Side-chain variants of a minibinder against DinB

A lysine in a loop of the target, damage-inducible protein DinB from Pseudomonadota, lies surrounded by residues of the 73-residue minibinder examined here. Elsewhere in the site, the target offers a pair of adjacent phenylalanines and a loop bearing a threonine, a leucine and an aspartate. All structures are modelled, and every effect on binding is a computational judgment of the predicted interface rather than a measurement.

Target sequence: MDDTAFLENYRFLARYNRWCNQRLYDSCEQLSDEERKRDRGAFFGSIHRTLNHLVLGDQGWLRRFRQCAHDHRTDIASLDESVLELPATYTLDQVLYEDWAALRAKRAQLDAAIEVWLGDLPAGATQWTMRYHNLKGMAREHPAWQAMTHFFNHQTHHRGQVTTLLMQAGVDPGVTDAIALV

Starting binder: VTPEDYQALMAKILAELTPEMERALFRANAKNADQTEAAVRPFLSPETFEDVKRVKSDPEMGFKLFLFLNYDL

Predicted structure:
């Protein structure tokens, strides 16, 4: 497979991810802090908790992507310790950013860093063998593209939960179609 | 049930966790704490399983336990 086209797929997904997050957070901004934090019965309860889960999950995966690149002699400057602030131990439902402005700033920082990361990857990066231990200490090994696919799919899944909650709260999140960017 | 009780249980579960248990959890496709409890019962020592039941009964700690056992992140 020509890896150039496959890598461009993830670059497109990174642009979609940033575009969608900017619009989603603009929509969430229309709600008060109390309204964003209200338990609405979603899987993570509230909009705020769902958005925190996304930034937590992203940082965990981005740490692994940085390590994978380093293992293949590629340094990713956009994913340094000032960006990846994930504590050594955490739970999947942890609220890393209680303050709305801090959460929003982190989301924007991550999205910019993700675009730079994928822009800097060399040809063949999607085929790199990715090795890590999960939160249960179990060894995992697979092609990097499978984690890249999961990474953006996970974003879309939880954004879908948030758009539902926004509609239920009376805020129309607008267009979410990735094809709108082509 | 306290966050310390949750952490103590996690340590016990990690010490008893096997690939067989992990595969059984995946096959069970548990959707809640009760289904998770049933799925882990055959794999845990009696002492650890009693702690699972106690921690599960707390809504907050039970949710953390559910996430820990059923997600591969």
């Amino acid at each position: 497979m020509d890896d150039t086209a496959f890598l461009e797929n993830y670059r497109f997904l990174a642009r979609y991810n940033r575009w969608c997050n900017q619009r989603l957070y603009d929509s969430c901004e229309q709600l008060s802090d109390e309204e964003r934090k209200r338990d609405r019965g979603a899987f993570f309860g509230s909009i705020h908790r769902t958005l925190n889960h996304l930034v937590l999950g992203d940082q965990g995966w981005l740490r692994r992507f940085r390590q994978c690149a380093h293992d293949h002699r590629t340094d990713i400057a956009s994913l340094d310790e000032s960006v990846l602030e994930l504590p050594a131990t955490y739970t999947l439902d942890q609220v890393l950013y209680e303050d709305w402005a801090a959460l929003r700033a982190k989301r924007a920082q991550l999205d910019a860093a993700i675009e730079v990361w994928l822009g800097d990857l060399p040809a063949g990066a999607t085929q790199w063998t990715m090795r890590y231990h999960n939160l249960k200490g179990m060894a995992r090994e697979h092609p990097a593209w499978q984690a890249m696919t999961h990474f953006f799919n996970h974003q879309t899944h939880h954004r879908g939960q948030v758009t539902t909650l926004l509609m239920q709260a009376g805020v129309d999140p607008g267009v979410t179609d990735a094809i709108a960017l082509v | 049930v306290t966050p310390e009780d949750y952490q103590a249980l996690m340590a016990k579960i990690l010490a008893e966790l096997t690939p067989e248990m992990e595969r059984a959890l995946f096959r069970a496709n548990a959707k809640n704490a009760d289904q998770t409890e049933a799925a882990v019962r055959p794999f845990l020592s009696p002492e650890t399983f009693e702690d699972v039941k106690r921690v599960k009964s707390d809504p907050e700690m039970g949710f953390k336990l559910f996430l820990f056992l059923n997600y591969d992140l």

In the starting model, binder helix 5 lays Phe63 and Leu67 against target Phe43 and Phe44, while binder Lys64 reaches target Thr91 and Asp93. The loop lysine, target Lys136, meets binder Leu14, Leu17, Glu22, Phe68 and Leu69. Each variant is built on and compared with the reference, the best design so far, which is initially the starting binder.

1. Leu67Tyr gives a predicted loss. In the reference, this helix 5 leucine nestles against target Phe43, Phe44, Leu92 and Asp93, a mostly nonpolar patch. The tyrosine variant cannot be placed reliably, so its contacts are unknown, but a rigid ring with a hydroxyl may fit poorly where leucine sits. The mutation is not kept.

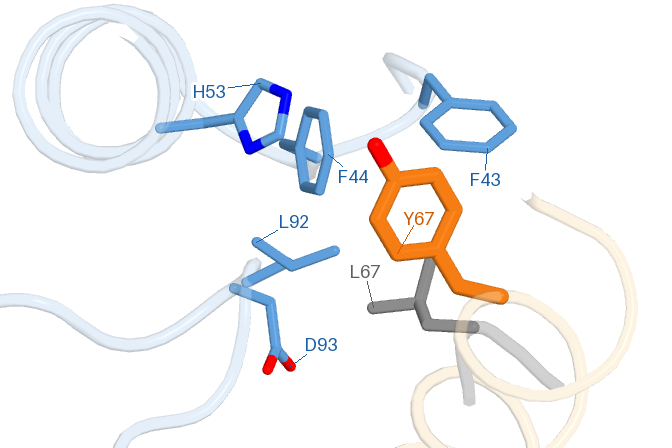
Leu67Tyr, with the old side chain in gray, the new one in orange and target Phe43, Phe44, His53, Leu92 and Asp93 in blue. Here and below, any dashes link polar atoms that lie close in one sampled model; the description keeps to bonds found in a majority of the models.

2. Lys64Ile comes out as a predicted loss. Binder Lys64, also on helix 5, rests against target Thr91, hydrogen-bonds to it and forms a salt bridge with target Asp93. Isoleucine can supply neither polar interaction, which plausibly explains why the model finds no dependable arrangement for the complex. Lysine stays.

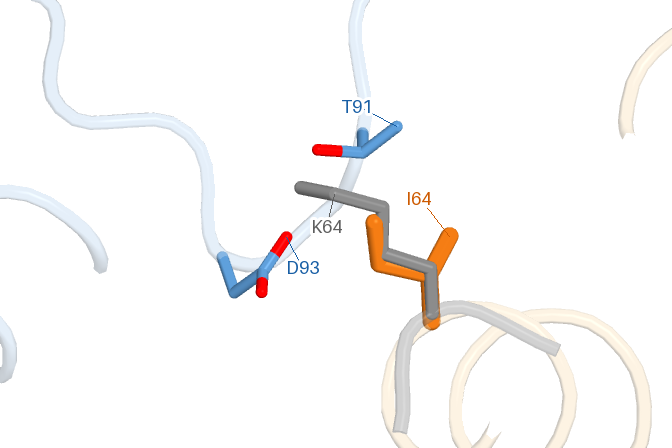
Lys64Ile beside target Thr91 and Asp93.

3. Phe63Leu brings a large predicted loss. The original ring extends from helix 5 to target Phe43, Phe44 and Asp93; with leucine, the binder's placement becomes uncertain. Since leucine is also hydrophobic, the position seems to need more than greasiness, perhaps a broad aromatic surface to meet the target's rings. The reference is unchanged.

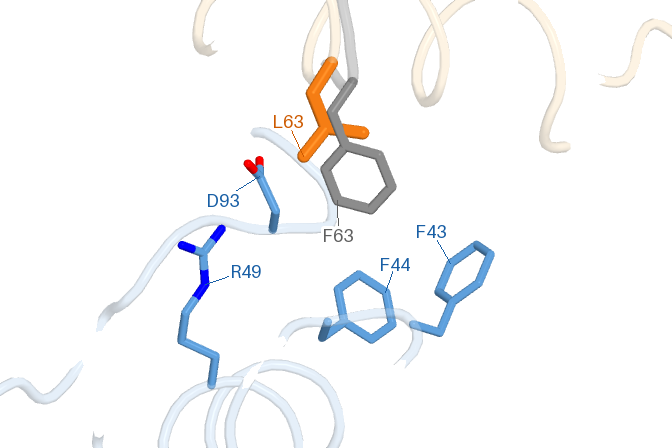
Phe63Leu with target Phe43, Phe44, Arg49 and Asp93.

4. For Phe63His + Leu67Gly, the result is a large predicted loss. Both original side chains cover the target's phenylalanine pair. Histidine is smaller and more polar than phenylalanine, while glycine removes the side chain and tends to loosen a helix. No trustworthy complex emerges, and the loss cannot be divided between the mutations. Both are dropped.

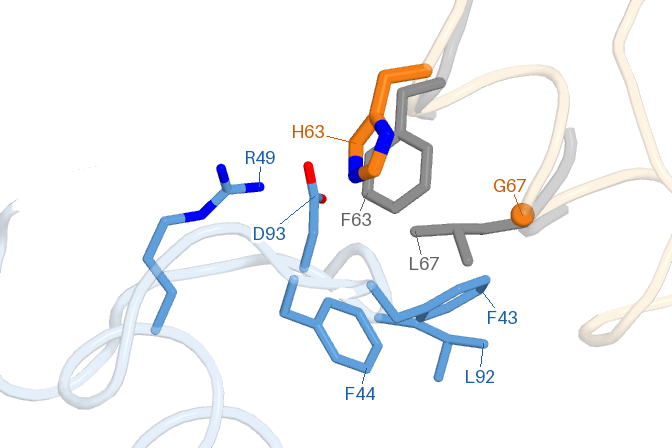
Phe63His + Leu67Gly laid onto the reference's pose, near target Phe43, Phe44, Arg49, Leu92 and Asp93.

5. Lys64Arg leaves predicted binding about the same. The binder's new arginine preserves the hydrogen bond and packing with target Thr91 and the salt bridge with target Asp93, against which it now also rests. Set beside the isoleucine result, this suggests that either long, positively charged side chain serves here. The reference keeps lysine.

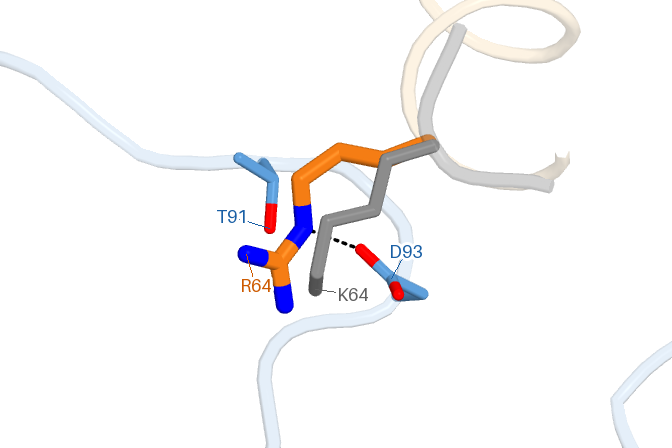
The binder's Lys64Arg mutation next to target Thr91 and Asp93.

6. Glu20Gly is predicted to be neutral. Neither the glutamate nor the glycine at this helix 2 position makes lasting contact with the target, which probably explains why so drastic a chemical change matters so little. It is not carried forward.

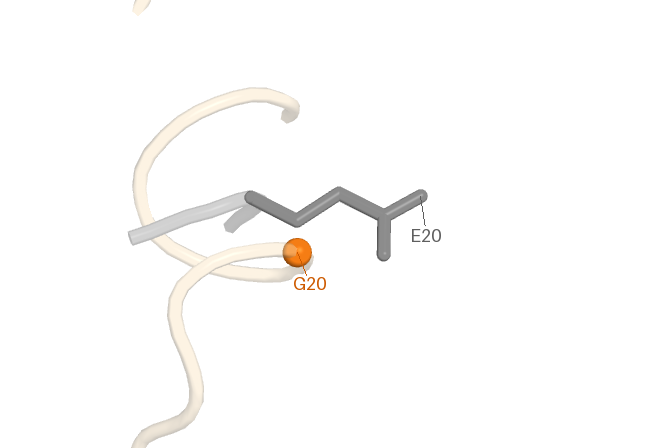
Glu20Gly, with no target residue close enough to be drawn.

7. Leu67Val registers a predicted loss. Valine remains nonpolar, but it is shorter and branches next to the backbone, a shape less comfortable in a helix. It may fail to span the patch from target Phe43 and Phe44 to Leu92 as leucine does, although the modelled complex is too uncertain to show this. Leucine is retained.

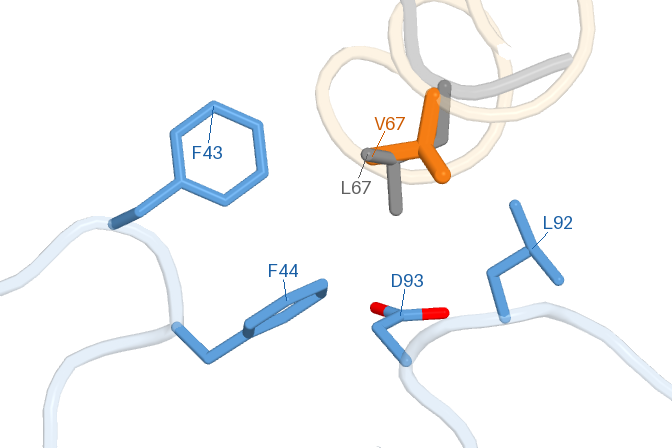
Leu67Val among target Phe43, Phe44, Leu92 and Asp93.

8. Glu22Trp + Leu67Glu produces a large predicted loss. On helix 2, tryptophan removes the charge that pairs binder Glu22 with target Lys136. On helix 5, glutamate brings a negative charge to a position facing nonpolar side chains and the like-charged target Asp93. Either could be costly, and the variant has no reliable pose to inspect. Neither mutation is kept.

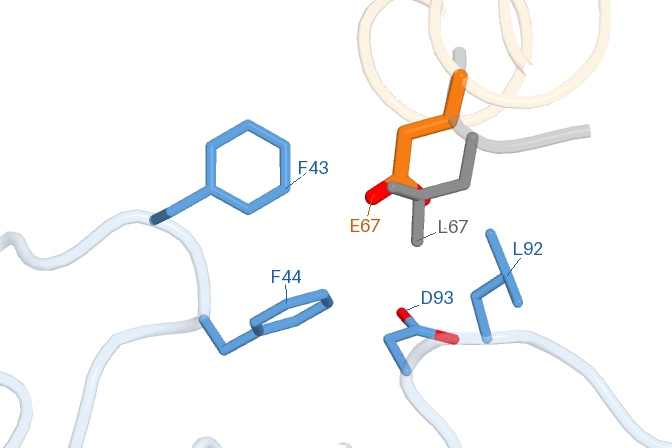
The Leu67Glu mutation of this pair, with target Phe43, Phe44, Leu92 and Asp93.

9. Leu17Met gives a predicted gain. From the loop between binder helices 1 and 2, leucine touches target Lys136; methionine keeps that contact and also reaches target Met138. Its longer, flexible side chain may account for the benefit. Elsewhere, binder Glu22 trades its salt bridge with target Lys136 for a hydrogen bond to target Asn134, and binder Tyr71 gains a backbone hydrogen bond to target Lys136. This variant becomes the reference.

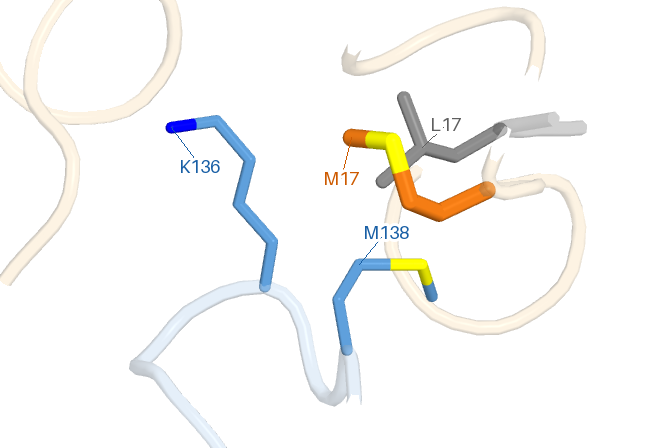
Leu17Met alongside target Lys136 and Met138.

10. Leu67Phe, made on the Met17 reference, shows a predicted loss. The ring still meets target Phe43, Phe44 and Leu92, and it exchanges contact with target Asp93 for His53. Binder Tyr71, however, parts from target Leu92. The extra bulk appears to disturb the neighboring packing, and the reference stands.

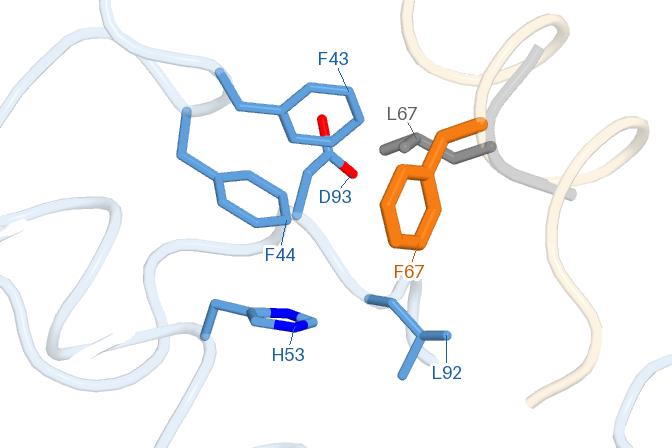
Leu67Phe with target Phe43, Phe44, His53, Leu92 and Asp93.

11. With Leu67Lys, the predicted loss is large. Lysine might in principle pair with target Asp93, but the model settles on no convincing complex. The likely cost is placing a charge where leucine lies against target Phe43, Phe44 and Leu92. The mutation is set aside.

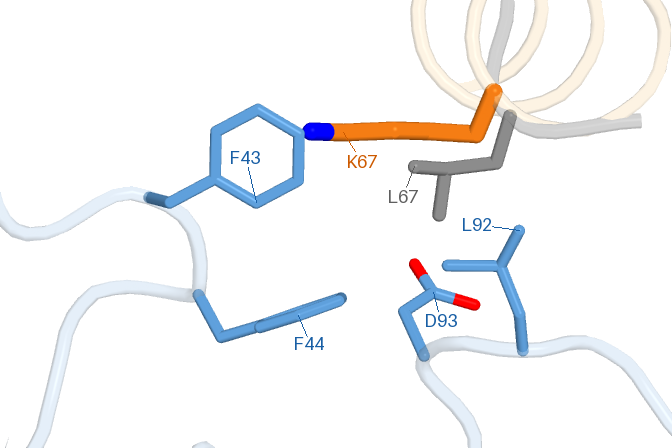
Leu67Lys near target Phe43, Phe44, Leu92 and Asp93.

12. Leu67Tyr, now in the presence of Met17, yields a predicted loss. This time the contacts can be read: tyrosine touches target Phe43, Phe44 and Leu92 but not Asp93. Binder Lys64 loses its packing against target Thr91, and binder Tyr71 loses both its contact with target Leu92 and its backbone hydrogen bond to target Lys136. As with phenylalanine, the ring seems to fit at its neighbors' expense. Leucine stays.

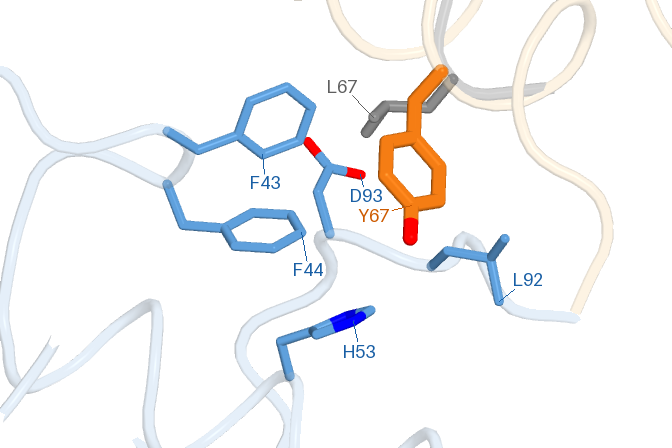
Leu67Tyr amid target Phe43, Phe44, His53, Leu92 and Asp93.

13. Tyr6Ser leads to a predicted loss. Tyrosine reaches from helix 1 to target Thr91, whereas the small serine has no persistent partner on the target. Binder Phe68 and Tyr71 also lose backbone hydrogen bonds to target Lys136, though binder Glu22 regains its salt bridge there. Nonpolar bulk at position 6 may help hold the binding face in shape. The reference is unchanged.

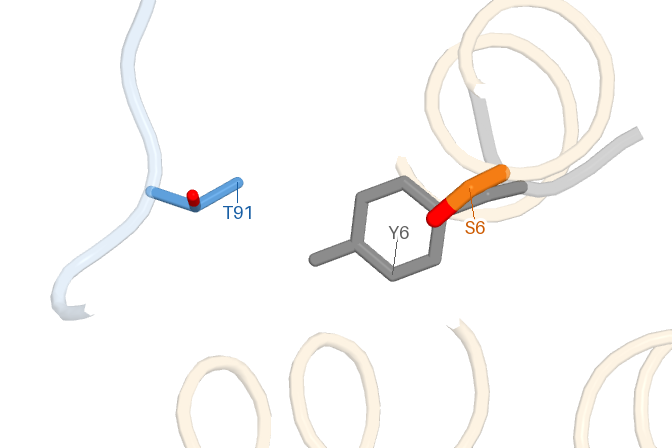
Tyr6Ser beside target Thr91.

14. Tyr6Leu + Leu14Arg comes out as a predicted gain. Both mutations lie on helix 1. Leu6 only grazes target Thr91, while Arg14 preserves the old leucine's contact with target Lys136 and adds a hydrogen bond to the backbone of target Leu135. Arginine suits such a spot, having a nonpolar stem and a hydrogen-donating tip, but neither mutation is tested alone, so the credit belongs to the pair. The gain comes even though binder Phe63 loses contact with target Phe44, and binder Phe68 and Leu69 lose backbone hydrogen bonds to target Lys136. Both mutations join Met17 in the reference.

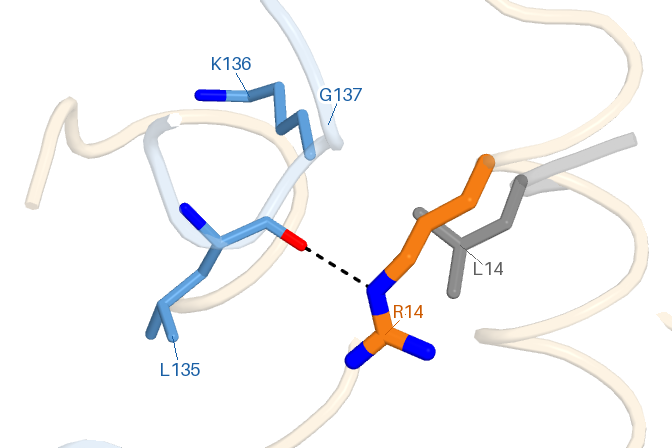
The Leu14Arg mutation of this pair, with target Leu135, Lys136 and Gly137.

15. Lys56Phe brings a predicted gain. This position on binder helix 4 has no consistent contact with the target before or after the change, so the contacts do not explain the result. An effect on the binder's own fold is possible but unproven. Phe56 is carried into the reference.

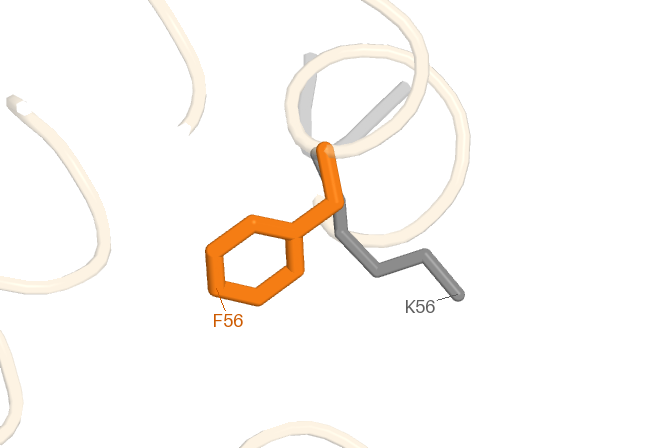
Lys56Phe, with no target residue near enough to appear.

16. Leu69Glu results in a large predicted loss. In the current reference, this helix 5 residue again shows its backbone hydrogen bond to target Lys136. Glutamate has the same backbone, yet the variant cannot be positioned with confidence. The leucine side chain may therefore support the binder's own packing in a way that a charged group cannot. The mutation is dropped.

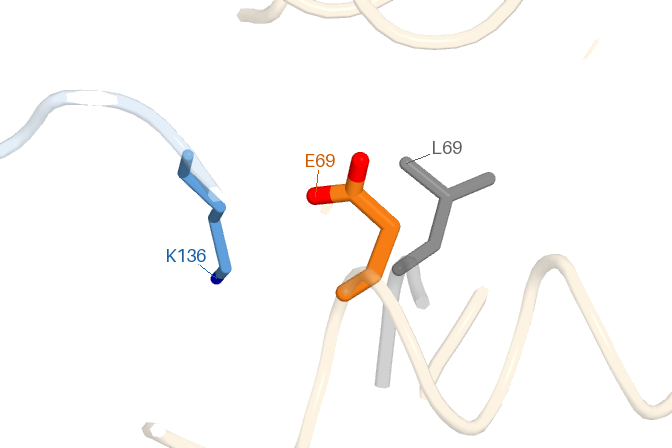
Leu69Glu next to target Lys136.

17. Leu67Phe, on the reference that now also carries Leu6, Arg14 and Phe56, gives a large predicted loss. The ring again touches target Phe43, Phe44, His53 and Leu92 and gives up Asp93. Here the neighbor affected is binder Leu73, which comes away from target Trp61. Crowding remains a reasonable reading, although the contacts do not show why the penalty is greater in this background. The reference keeps leucine.

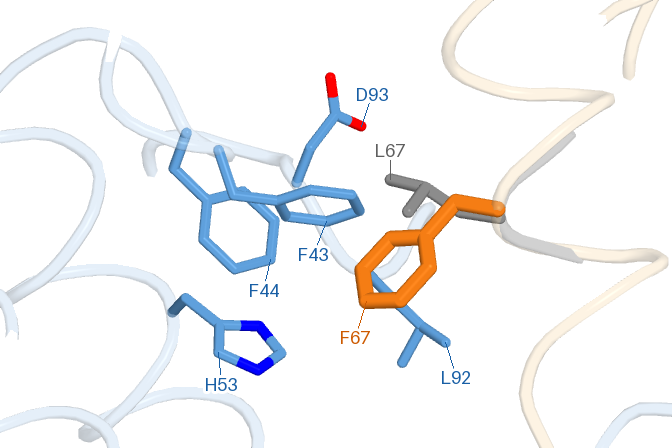
Leu67Phe among target Phe43, Phe44, His53, Leu92 and Asp93.

18. Phe63Val + Asp72Thr amounts to a predicted loss. Valine no longer reaches target Phe43 or Phe44 and merely brushes Asp93. In the binder's terminal loop, Asp72 hydrogen-bonds to target Asn134 and forms a salt bridge with target Arg140; the uncharged threonine makes only glancing contact with target Asn134 and Lys136. Binder Glu22 also loses its salt bridge with target Arg140, and binder Leu67 its contact with target Phe44. Nonpolar and polar contacts fade together, so neither mutation can be singled out. Both are discarded.

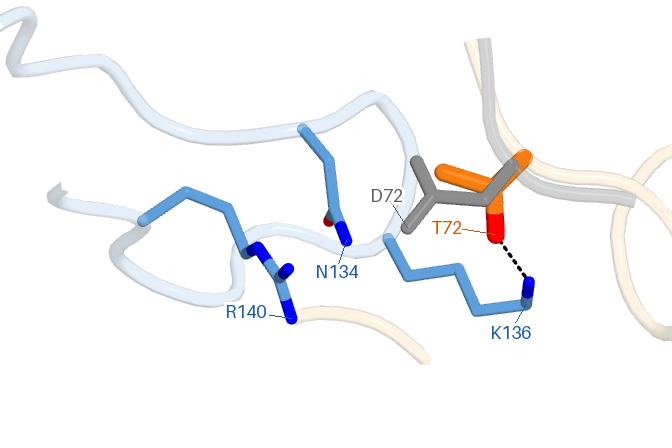
The Asp72Thr mutation of this pair, with target Asn134, Lys136 and Arg140.

The best design overall is variant 15, which carries Tyr6Leu + Leu14Arg + Leu17Met + Lys56Phe. It shows a large predicted gain over the starting binder, and its interface is modelled with confidence.

Final binder: VTPEDLQALMAKIRAEMTPEMERALFRANAKNADQTEAAVRPFLSPETFEDVKRVFSDPEMGFKLFLFLNYDL

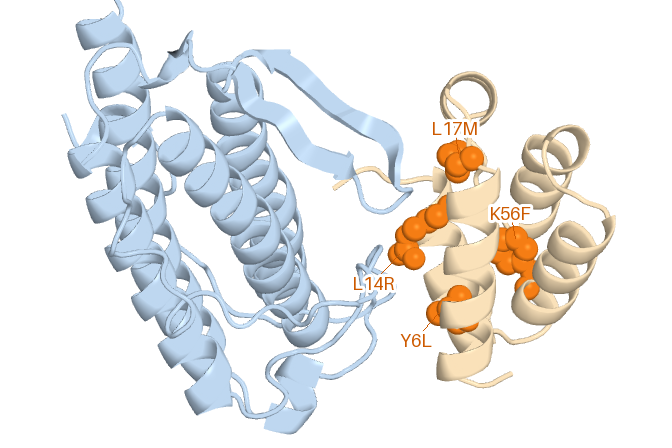
The whole final complex, with the target in pale blue, the binder in pale orange and the side chains that differ from the start as orange spheres.

The predictions favor a closely fitted hydrophobic face on binder helix 5, set against target Phe43, Phe44 and Leu92. Position 63 does best with phenylalanine, for which even leucine is a poor substitute. Position 67 does best with leucine, ahead of the shorter valine, the aromatic residues tried and lysine. Beside them, binder position 64 calls for lysine or arginine to engage target Thr91 and Asp93.

Around the target's Lys136 loop, the predictions favor flexible packing combined with hydrogen bonds. Methionine at binder position 17 spans target Lys136 and Met138, and arginine at 14, favored together with leucine at 6, reaches the backbone of target Leu135. Binder Phe68, Leu69 and Tyr71 make backbone hydrogen bonds to target Lys136. The acidic binder residues Glu22 and Asp72 meet target Asn134 and Arg140, though neither is varied alone. Away from the interface, phenylalanine is preferred to lysine at binder position 56. The changes the predictions advise against are shrinking Phe63, putting a ring or a charge at 67, replacing the positive charge at 64 with a nonpolar side chain, introducing glutamate at 69 and cutting position 6 down to serine.